# Tuning a nanobody against a DUF469 protein

A glutamate sits on a strand of this target, a charged side chain beside a patch of phenylalanines and isoleucines. The target is a DUF469 domain-containing protein from Alteromonadales, possibly just one domain of it, and the binder is a 113-residue nanobody.

Target sequence: MNSVKNRRLRKKLYLDEFAMLGFEFSCTLNAKDSNDFDSLLSQLVEFVESRELSMGGGGDNTLFSAFICSDHRYKSVTDEDRAAITAWLDENTAIDNVIIGELIDANYGI

Starting nanobody: DVQLVESGGGLVQPGGSLRLSCAASESIFSYFFMAWYRQGPGEQRELVAVISSDGRTIYADSVKGRFTISRDNAKNMVYLLMSNLRPEDTAVYYCNRLSGGPWGQGTQVTVSS

Predicted starting complex, target first:
């Protein structure tokens, strides 16, 4: 049986109630040119930020991949957030082949 | 921190094949999407292929049908099988987690006639 870490240590190590969950996704972008790609990316970023989330990663006109996490330390992405991002991607006609990951610990992957 | 070591590059003629390997030092990588990137001479690094933690794959248009990404989570390995290679595939190839992190040294692939 592992010893229980005190609250200060759990906070420092992003454990238990301080864990930050996020998810990954990848997709095909059918952007016509670099301006179309930039416009599509800007729309995606705006949507992600409207939910107080952040996106890292990237891609090009054809293959895009990113991870989504909260803008706020010690906050996690929720299943509702994951569903909203998924729906946004699926509804966009320039986006195909969407692969959505499960919620995972952004620091430890579990 | 996690260490990633790429290998398997070399010199090959057009139409040839190579299999690249990526060894991860930690089993935690089995929980993440993994990707291969490449950087040609004077070019920016570009994403080539992605594999999800459960094995679903997606490819850049330039390599679709010629490259296959795979993973062996028990061995902490990611692979890129490259077939029908072309001179424009010449690059240093890197593997990494999509969220980023330290880049390895990469492995050079050179395709020349």

Residues are numbered sequentially along each chain, without an antibody numbering scheme. Every structure and effect on binding here is a computed estimate, presumably a reasonable one, and none was measured.

In the starting model, the binder's CDR1 loop lay against that glutamate, Glu24, and the target's C-terminal tail. CDR2 covered the target's Leu63 and Ile99, and CDR3 reached its Ser65 and Phe67. Each trial changed the best design so far and was compared with it.

## 1. Ile58→Ala

The binder's Ile58, in CDR2, rested against the target's Ser26, Cys27, Thr28, Leu63 and Ile99. With Ile58→Ala, the predicted interaction was reinforced, and the change was kept.

Alanine only grazed the target's Ser26, Leu63 and Ile99, while the binder's Asp61 gained a backbone hydrogen bond to target Thr62. Removing bulk may have let the neighbouring framework settle against the target.

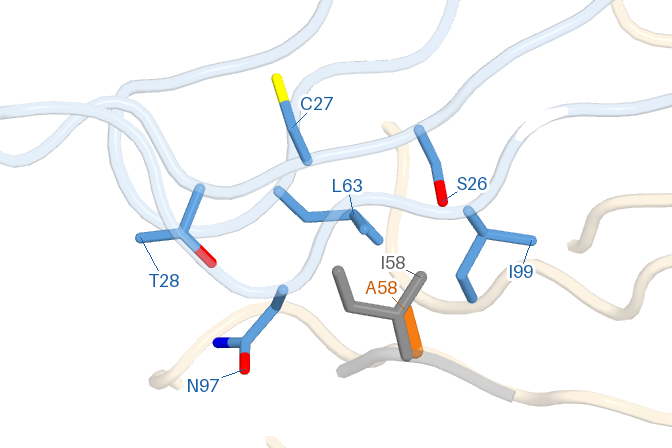
Ile58→Ala near the target's Ser26, Leu63 and Ile99, with the old side chain gray, the new one orange and target residues blue. Throughout, dashed lines are the polar contacts of just the one model drawn; the discussion ignores those that don't recur across predictions.

## 2. Phe33→Leu

Phe33, in the binder's CDR1, nestled among the target's Glu24, Phe25, Ile99 and Gly101 and made a backbone hydrogen bond to Glu24. When it became leucine, predicted binding went down.

Leucine lost that bond and the Phe25 contact, and the binder's Arg56 let go of target Ile99 and Ile100. New hydrogen bonds from binder Ser99 to Glu24 apparently did not compensate. A flat ring may fit here better, and phenylalanine stayed.

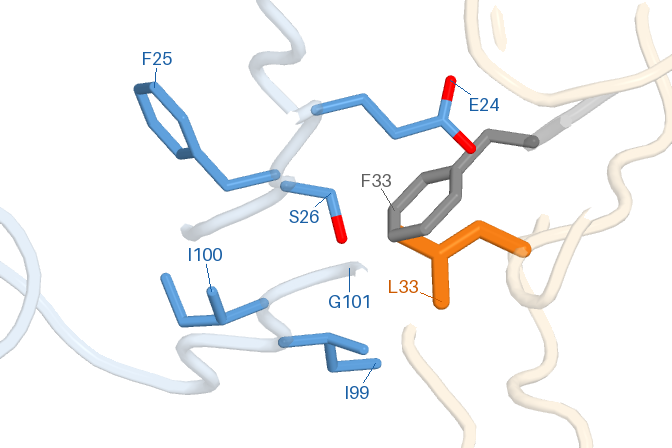
Phe33→Leu beside the target's Glu24, Phe25, Ile99 and Gly101.

## 3. Leu98→Tyr

Next came Leu98→Tyr, at a CDR3 position that touched the target's Glu24 and Ser65. It badly hurt predicted binding and was dropped.

No reliable binding pose emerged. Tyrosine's long, rigid side chain was probably too much for the space against these strands.

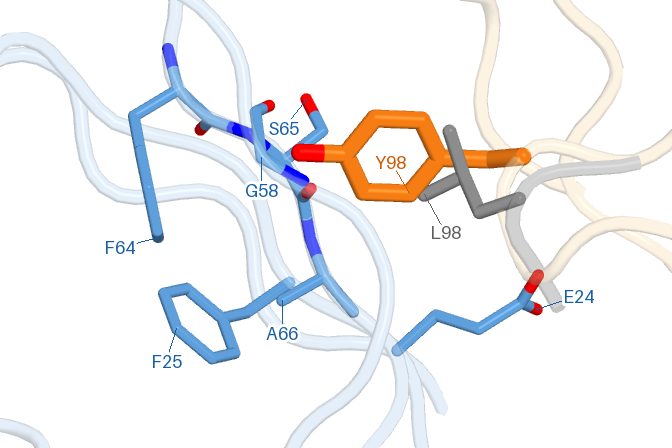
Leu98→Tyr, laid onto the earlier pose, near the target's Glu24, Ser65 and Ala66.

## 4. Phe29→Gln

The binder's Phe29, in CDR1, had no steady contact with the target. What happened to predicted binding with Phe29→Gln was that it fell, so the change was discarded.

Glutamine made no steady contact either, but the pose shifted. The binder's Phe32 moved from target Ile104 to Ile99, Ile100 and Gly101, and binder Phe33 lost its bond to Glu24. Position 29 often tucks into the nanobody's own core, so phenylalanine may have been bracing the loop.

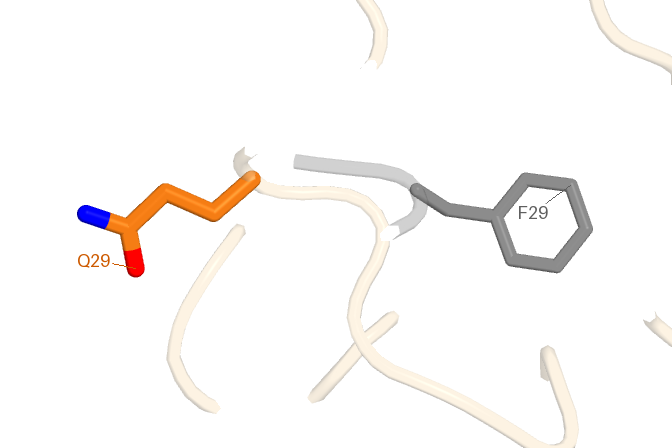
Phe29→Gln, with the old binder laid onto the new pose and no target residue close enough to draw.

## 5. Ser30→Arg/Tyr31→Lys/Gly101→Ser

In the binder's CDR1, Tyr31 brushed the target's Ile104, while Ser30 had no steady contact, and neither did Gly101 in CDR3. The verdict on predicted affinity was an improvement, and all three changes were carried forward.

Arg30 lay against the target's Gly109 and Ile110. Lys31 leaned on Ile104 and formed a backbone-to-backbone hydrogen bond with Gly109, and binder Phe32 picked up target Tyr108. Ser101 stayed clear. Long, positive side chains may suit the acidic end of the target, though no single change can take the credit.

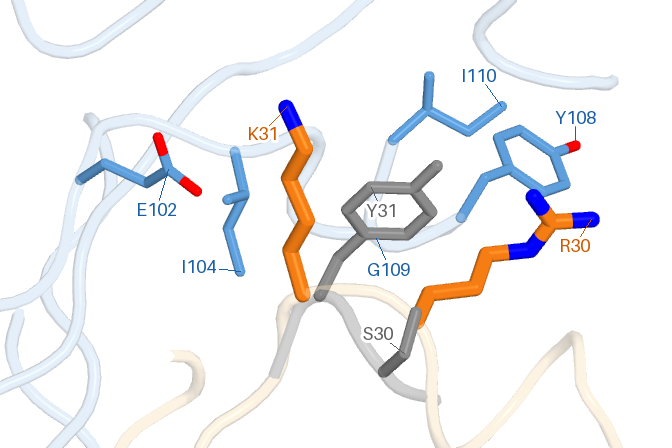
Ser30→Arg and Tyr31→Lys by the target's Ile104, Gly109 and Ile110.

## 6. Phe32→Leu/Phe33→Ile/Ser99→Thr

The binder's Phe32 touched target Ile104, Tyr108 and Gly109, its Phe33 sat by Glu24 and Phe25, and its Ser99 met Phe67. Owing to these changes, the modelled interaction was severely undermined, and they were dropped.

The pose shifted. Leu32 kept only Ile104, Ile33 lost Phe25 and the Glu24 bond, and Thr99 made only glancing contacts. The binder's Lys31 also lost hold of the tail. Removing both rings probably cost CDR1 its fit, but the effects cannot be separated.

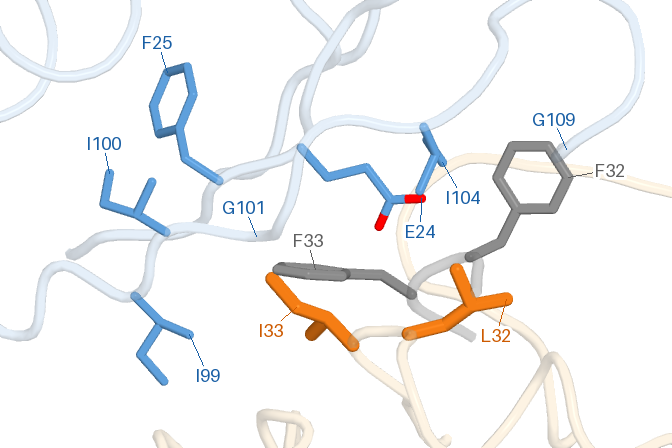
Phe32→Leu and Phe33→Ile near the target's Glu24, Ile99 and Ile104.

## 7. Phe33→His

This change put a smaller, polar ring where the binder's Phe33 met target Glu24, Phe25, Ile99 and Gly101. With histidine there, predicted binding went down sharply, and phenylalanine stayed.

The model found no convincing pose. A ring alone seemed insufficient, perhaps because histidine's nitrogens need polar partners that the target's Phe25 and Ile99 side chains cannot offer.

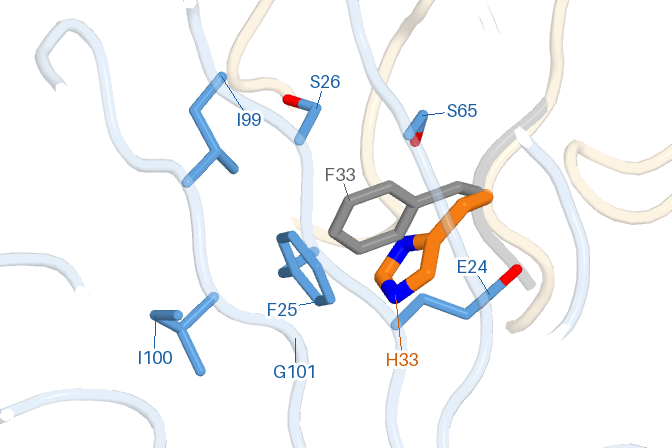
Phe33→His, laid onto the earlier pose, among the target's Glu24, Phe25 and Ile99.

## 8. Ser53→Phe

Consider Ser53→Phe, at a CDR2 residue that only skimmed the target's Glu102. It did heavy damage to predicted binding and was not kept.

The variant had no dependable pose. A large, greasy ring beside a carboxylate could crowd it and displace its water without offering a hydrogen bond in return.

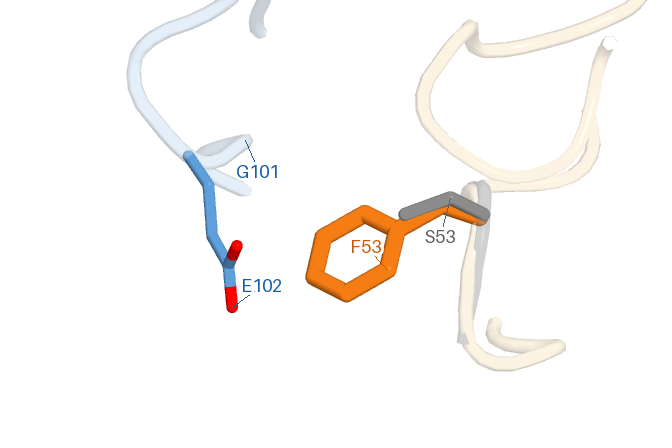
Ser53→Phe next to the target's Gly101 and Glu102.

## 9. Phe32→Leu/Phe33→Gly/Val50→Ile

The binder's Phe32 lay along the target's tail, its Phe33 by Glu24 and Phe25, and its Val50, in CDR2, on Leu63. What followed was a steep fall in predicted binding, and the set was discarded.

No pose could be trusted. Glycine removes a whole side chain and loosens the backbone, which makes it a likely suspect, although the other two changes may have contributed.

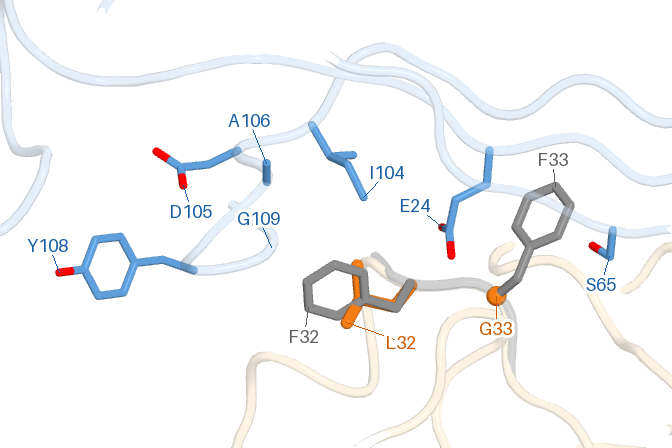
Phe32→Leu and Phe33→Gly, laid onto the earlier pose, near the target's Glu24, Ile104 and Tyr108.

## 10. Ser53→Val

The binder's Ser53, lightly touching target Glu102, was this time replaced with valine. Predicted affinity came out heavily compromised, so serine remained.

Again the model could not place the binder with confidence. Valine is far smaller than phenylalanine, so what both lacked may have been serine's hydroxyl or its ease in a tight turn. Such a faint contact does not by itself explain the loss.

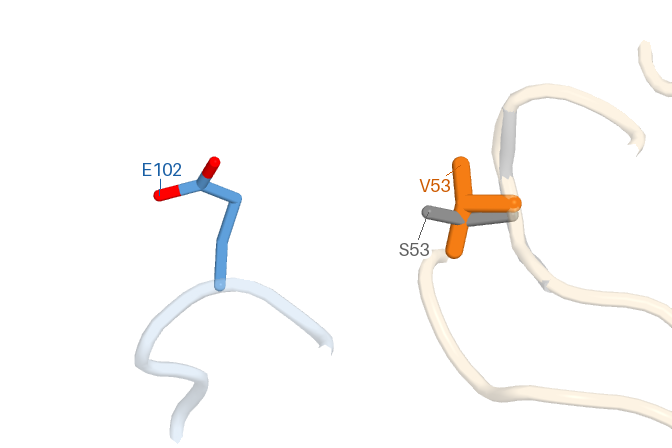
Ser53→Val beside the target's Glu102.

## 11. Phe32→Ala/Phe33→Leu/Tyr59→Arg

The binder's Phe32 held target Ile104, Tyr108 and Gly109, its Phe33 held the patch around Phe25, and its Tyr59, in CDR2, grazed Thr62 and Leu63. With these changes, the computed interaction was greatly weakened, and none was kept.

Leu33 and Arg59 preserved their predecessors' contacts, but Ala32 left the tail and only brushed target Glu24. The pose shifted, and the binder's Lys31 and Arg56 lost their hydrogen bonds to the target backbone. Losing the ring at 32 plausibly mattered, though leucine at 33 had already been unfavorable alone.

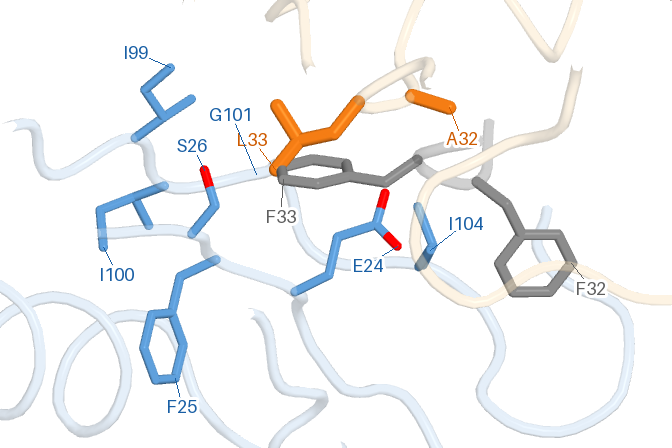
Phe32→Ala and Phe33→Leu near the target's Glu24, Phe25 and Ile104.

## 12. Arg30→Tyr/Lys31→Leu/Phe32→Lys

Between them, these CDR1 residues covered the target's Ile104, Tyr108, Gly109 and Ile110. When all three were replaced, predicted binding plunged, and the originals stayed.

No credible pose remained. The set removed two positive charges and put a new one where a ring had lain against mostly nonpolar surface, and either could have upset the loop.

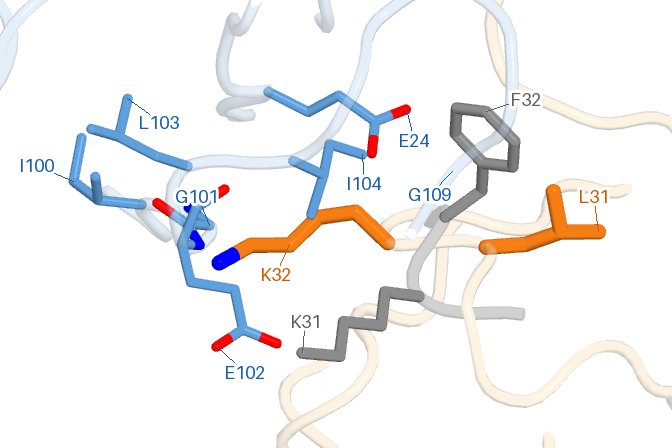
Lys31→Leu and Phe32→Lys, laid onto the earlier pose, near the target's Glu102, Ile104 and Gly109.

## 13. Val50→Tyr

Now take Val50→Tyr, where the binder's valine rested on target Leu63. It greatly harmed predicted binding and was dropped.

The binder found no settled pose. Valine gave the target's leucine a compact, nonpolar partner, and tyrosine probably overfilled the gap.

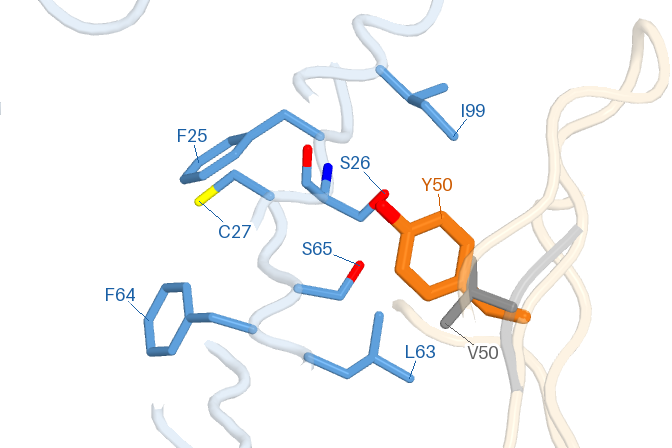
Val50→Tyr, laid onto the earlier pose, near the target's Ser26, Leu63 and Ser65.

## 14. Val50→Gln

The same binder valine, against target Leu63, was changed to glutamine. What this did to predicted binding was to cut it sharply, so valine stayed.

There was again no reliable pose. Glutamine and tyrosine are both longer than valine and polar at the tip, which suggests that this spot prefers something short and hydrophobic.

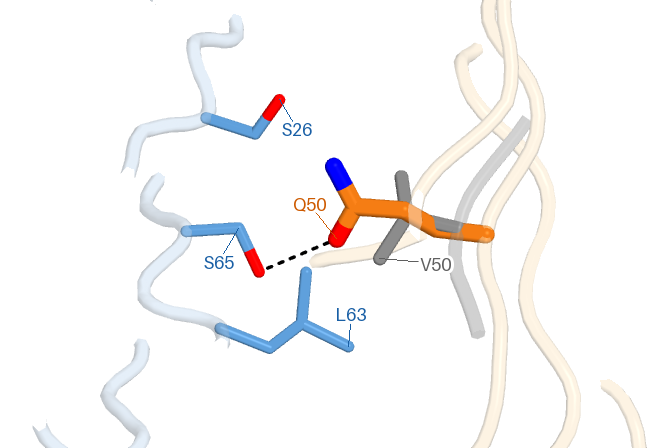
Val50→Gln beside the target's Ser26, Leu63 and Ser65.

## 15. Lys31→Ser/Arg56→Phe/Ala58→Tyr

The binder's Lys31 engaged target Ile104 and Gly109. In CDR2, Arg56 lay on target Ile99 and hydrogen-bonded to the Ile100 backbone, while Ala58 grazed Ser26, Leu63 and Ile99. Predicted affinity was rated far poorer, and the set was discarded.

No trustworthy pose appeared. Phenylalanine cannot supply arginine's side-chain hydrogen bond, and tyrosine added bulk where trimming had helped, but the blame cannot be divided among the three.

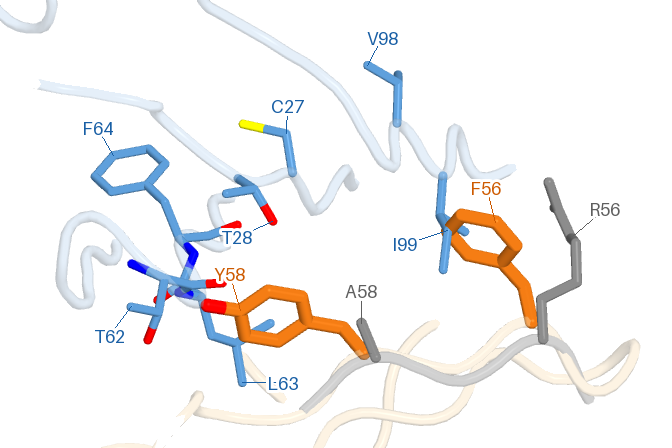
Arg56→Phe and Ala58→Tyr, laid onto the earlier pose, near the target's Thr28, Leu63 and Ile99.

## 16. Leu98→Ile

The binder's Leu98, in CDR3, was now touching target Ser65. With Leu98→Ile, the predicted interaction was greatly reinforced, and the change was carried forward.

Isoleucine kept Ser65 and added the target's Ala66. It has leucine's volume but branches closer to the backbone, so it may sit more snugly on the strand where tyrosine seemed too large. The added contact alone hardly explains so big a gain.

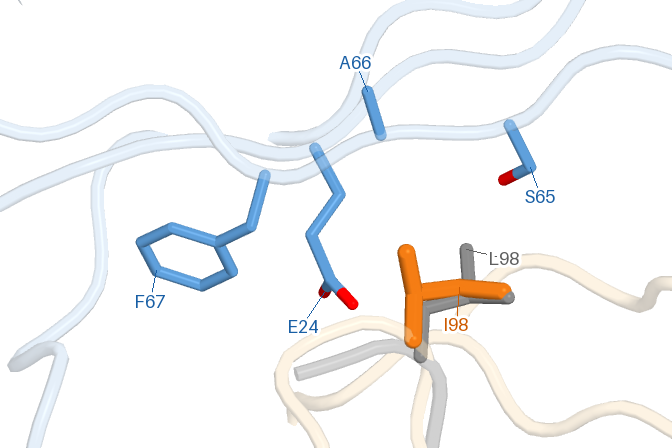
Leu98→Ile against the target's Ser65 and Ala66.

## 17. Phe33→Tyr/Thr57→Arg/Ser99→Tyr

The binder's Phe33 sat by target Glu24 and Phe25, its Thr57 in CDR2 brushed Ile99, and its Ser99 touched Phe67. Making these changes sent predicted binding far down, and they were dropped.

The model offered no firm pose. All three replacements were larger, so crowding is plausible, but none was tested alone.

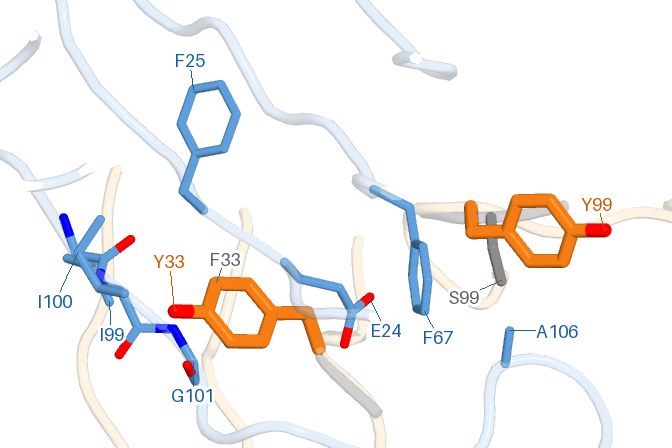
Phe33→Tyr and Ser99→Tyr, laid onto the earlier pose, near the target's Glu24, Phe25 and Phe67.

## 18. Phe33→Leu

Here was Phe33→Leu again, now in a binder carrying the changes from trials 5 and 16, with the ring still against target Glu24, Phe25, Ile99 and Gly101. It hurt predicted binding severely and was not kept.

This time leucine retained all of those contacts and the Glu24 bond. Despite some new contacts elsewhere, the binder's Lys31 lost target Ile104, Phe32 lost Tyr108 and Ile98 lost Ala66. In both single-change leucine trials, other binder residues came loose, suggesting that the ring helps position them.

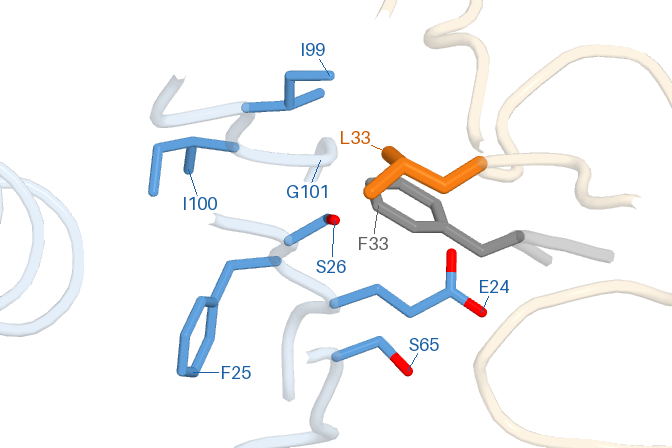
Phe33→Leu among the target's Glu24, Phe25, Ile99 and Gly101.

## What this target wants

The best design overall came from trial 16 and carried Ser30→Arg/Tyr31→Lys/Ile58→Ala/Leu98→Ile/Gly101→Ser. It was predicted to bind far better than the start, with a confidently modelled interface.

Final nanobody: DVQLVESGGGLVQPGGSLRLSCAASESIFRKFFMAWYRQGPGEQRELVAVISSDGRTAYADSVKGRFTISRDNAKNMVYLLMSNLRPEDTAVYYCNRISGSPWGQGTQVTVSS

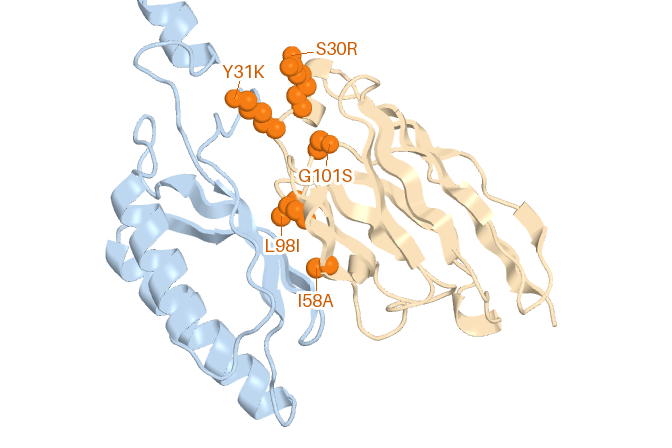
The final complex, with the target pale blue, the binder pale orange and the side chains that differ from the start as orange spheres.

The predictions favor two phenylalanines in the binder's CDR1: Phe33 against target Glu24, Phe25, Ile99 and Gly101, and Phe32 against target Phe67, Ile104, Tyr108 and Gly109. Every trial replacing either fared worse, though Phe32 was never changed alone. Arginine at 30 and lysine at 31 were favored as part of a set, but of their contacts only Lys31's with Ile104 persisted in the final model.

Elsewhere, the predictions favor compact side chains on the binder: Val50 on target Leu63, alanine at 58, and Ile98 on target Ser65 and Ala66. The binder's Arg56 held target Ile99 and the Ile100 backbone, its Leu47 and Asp61 met Leu63 and Thr62, and its Ser99 met Phe67, although none of these was tested singly.

The models argue against long, polar-tipped residues at binder position 50, tyrosine at 98, and hydrophobic replacements for Ser53. They also favor keeping Phe29, which seemed to support the interface without being part of it.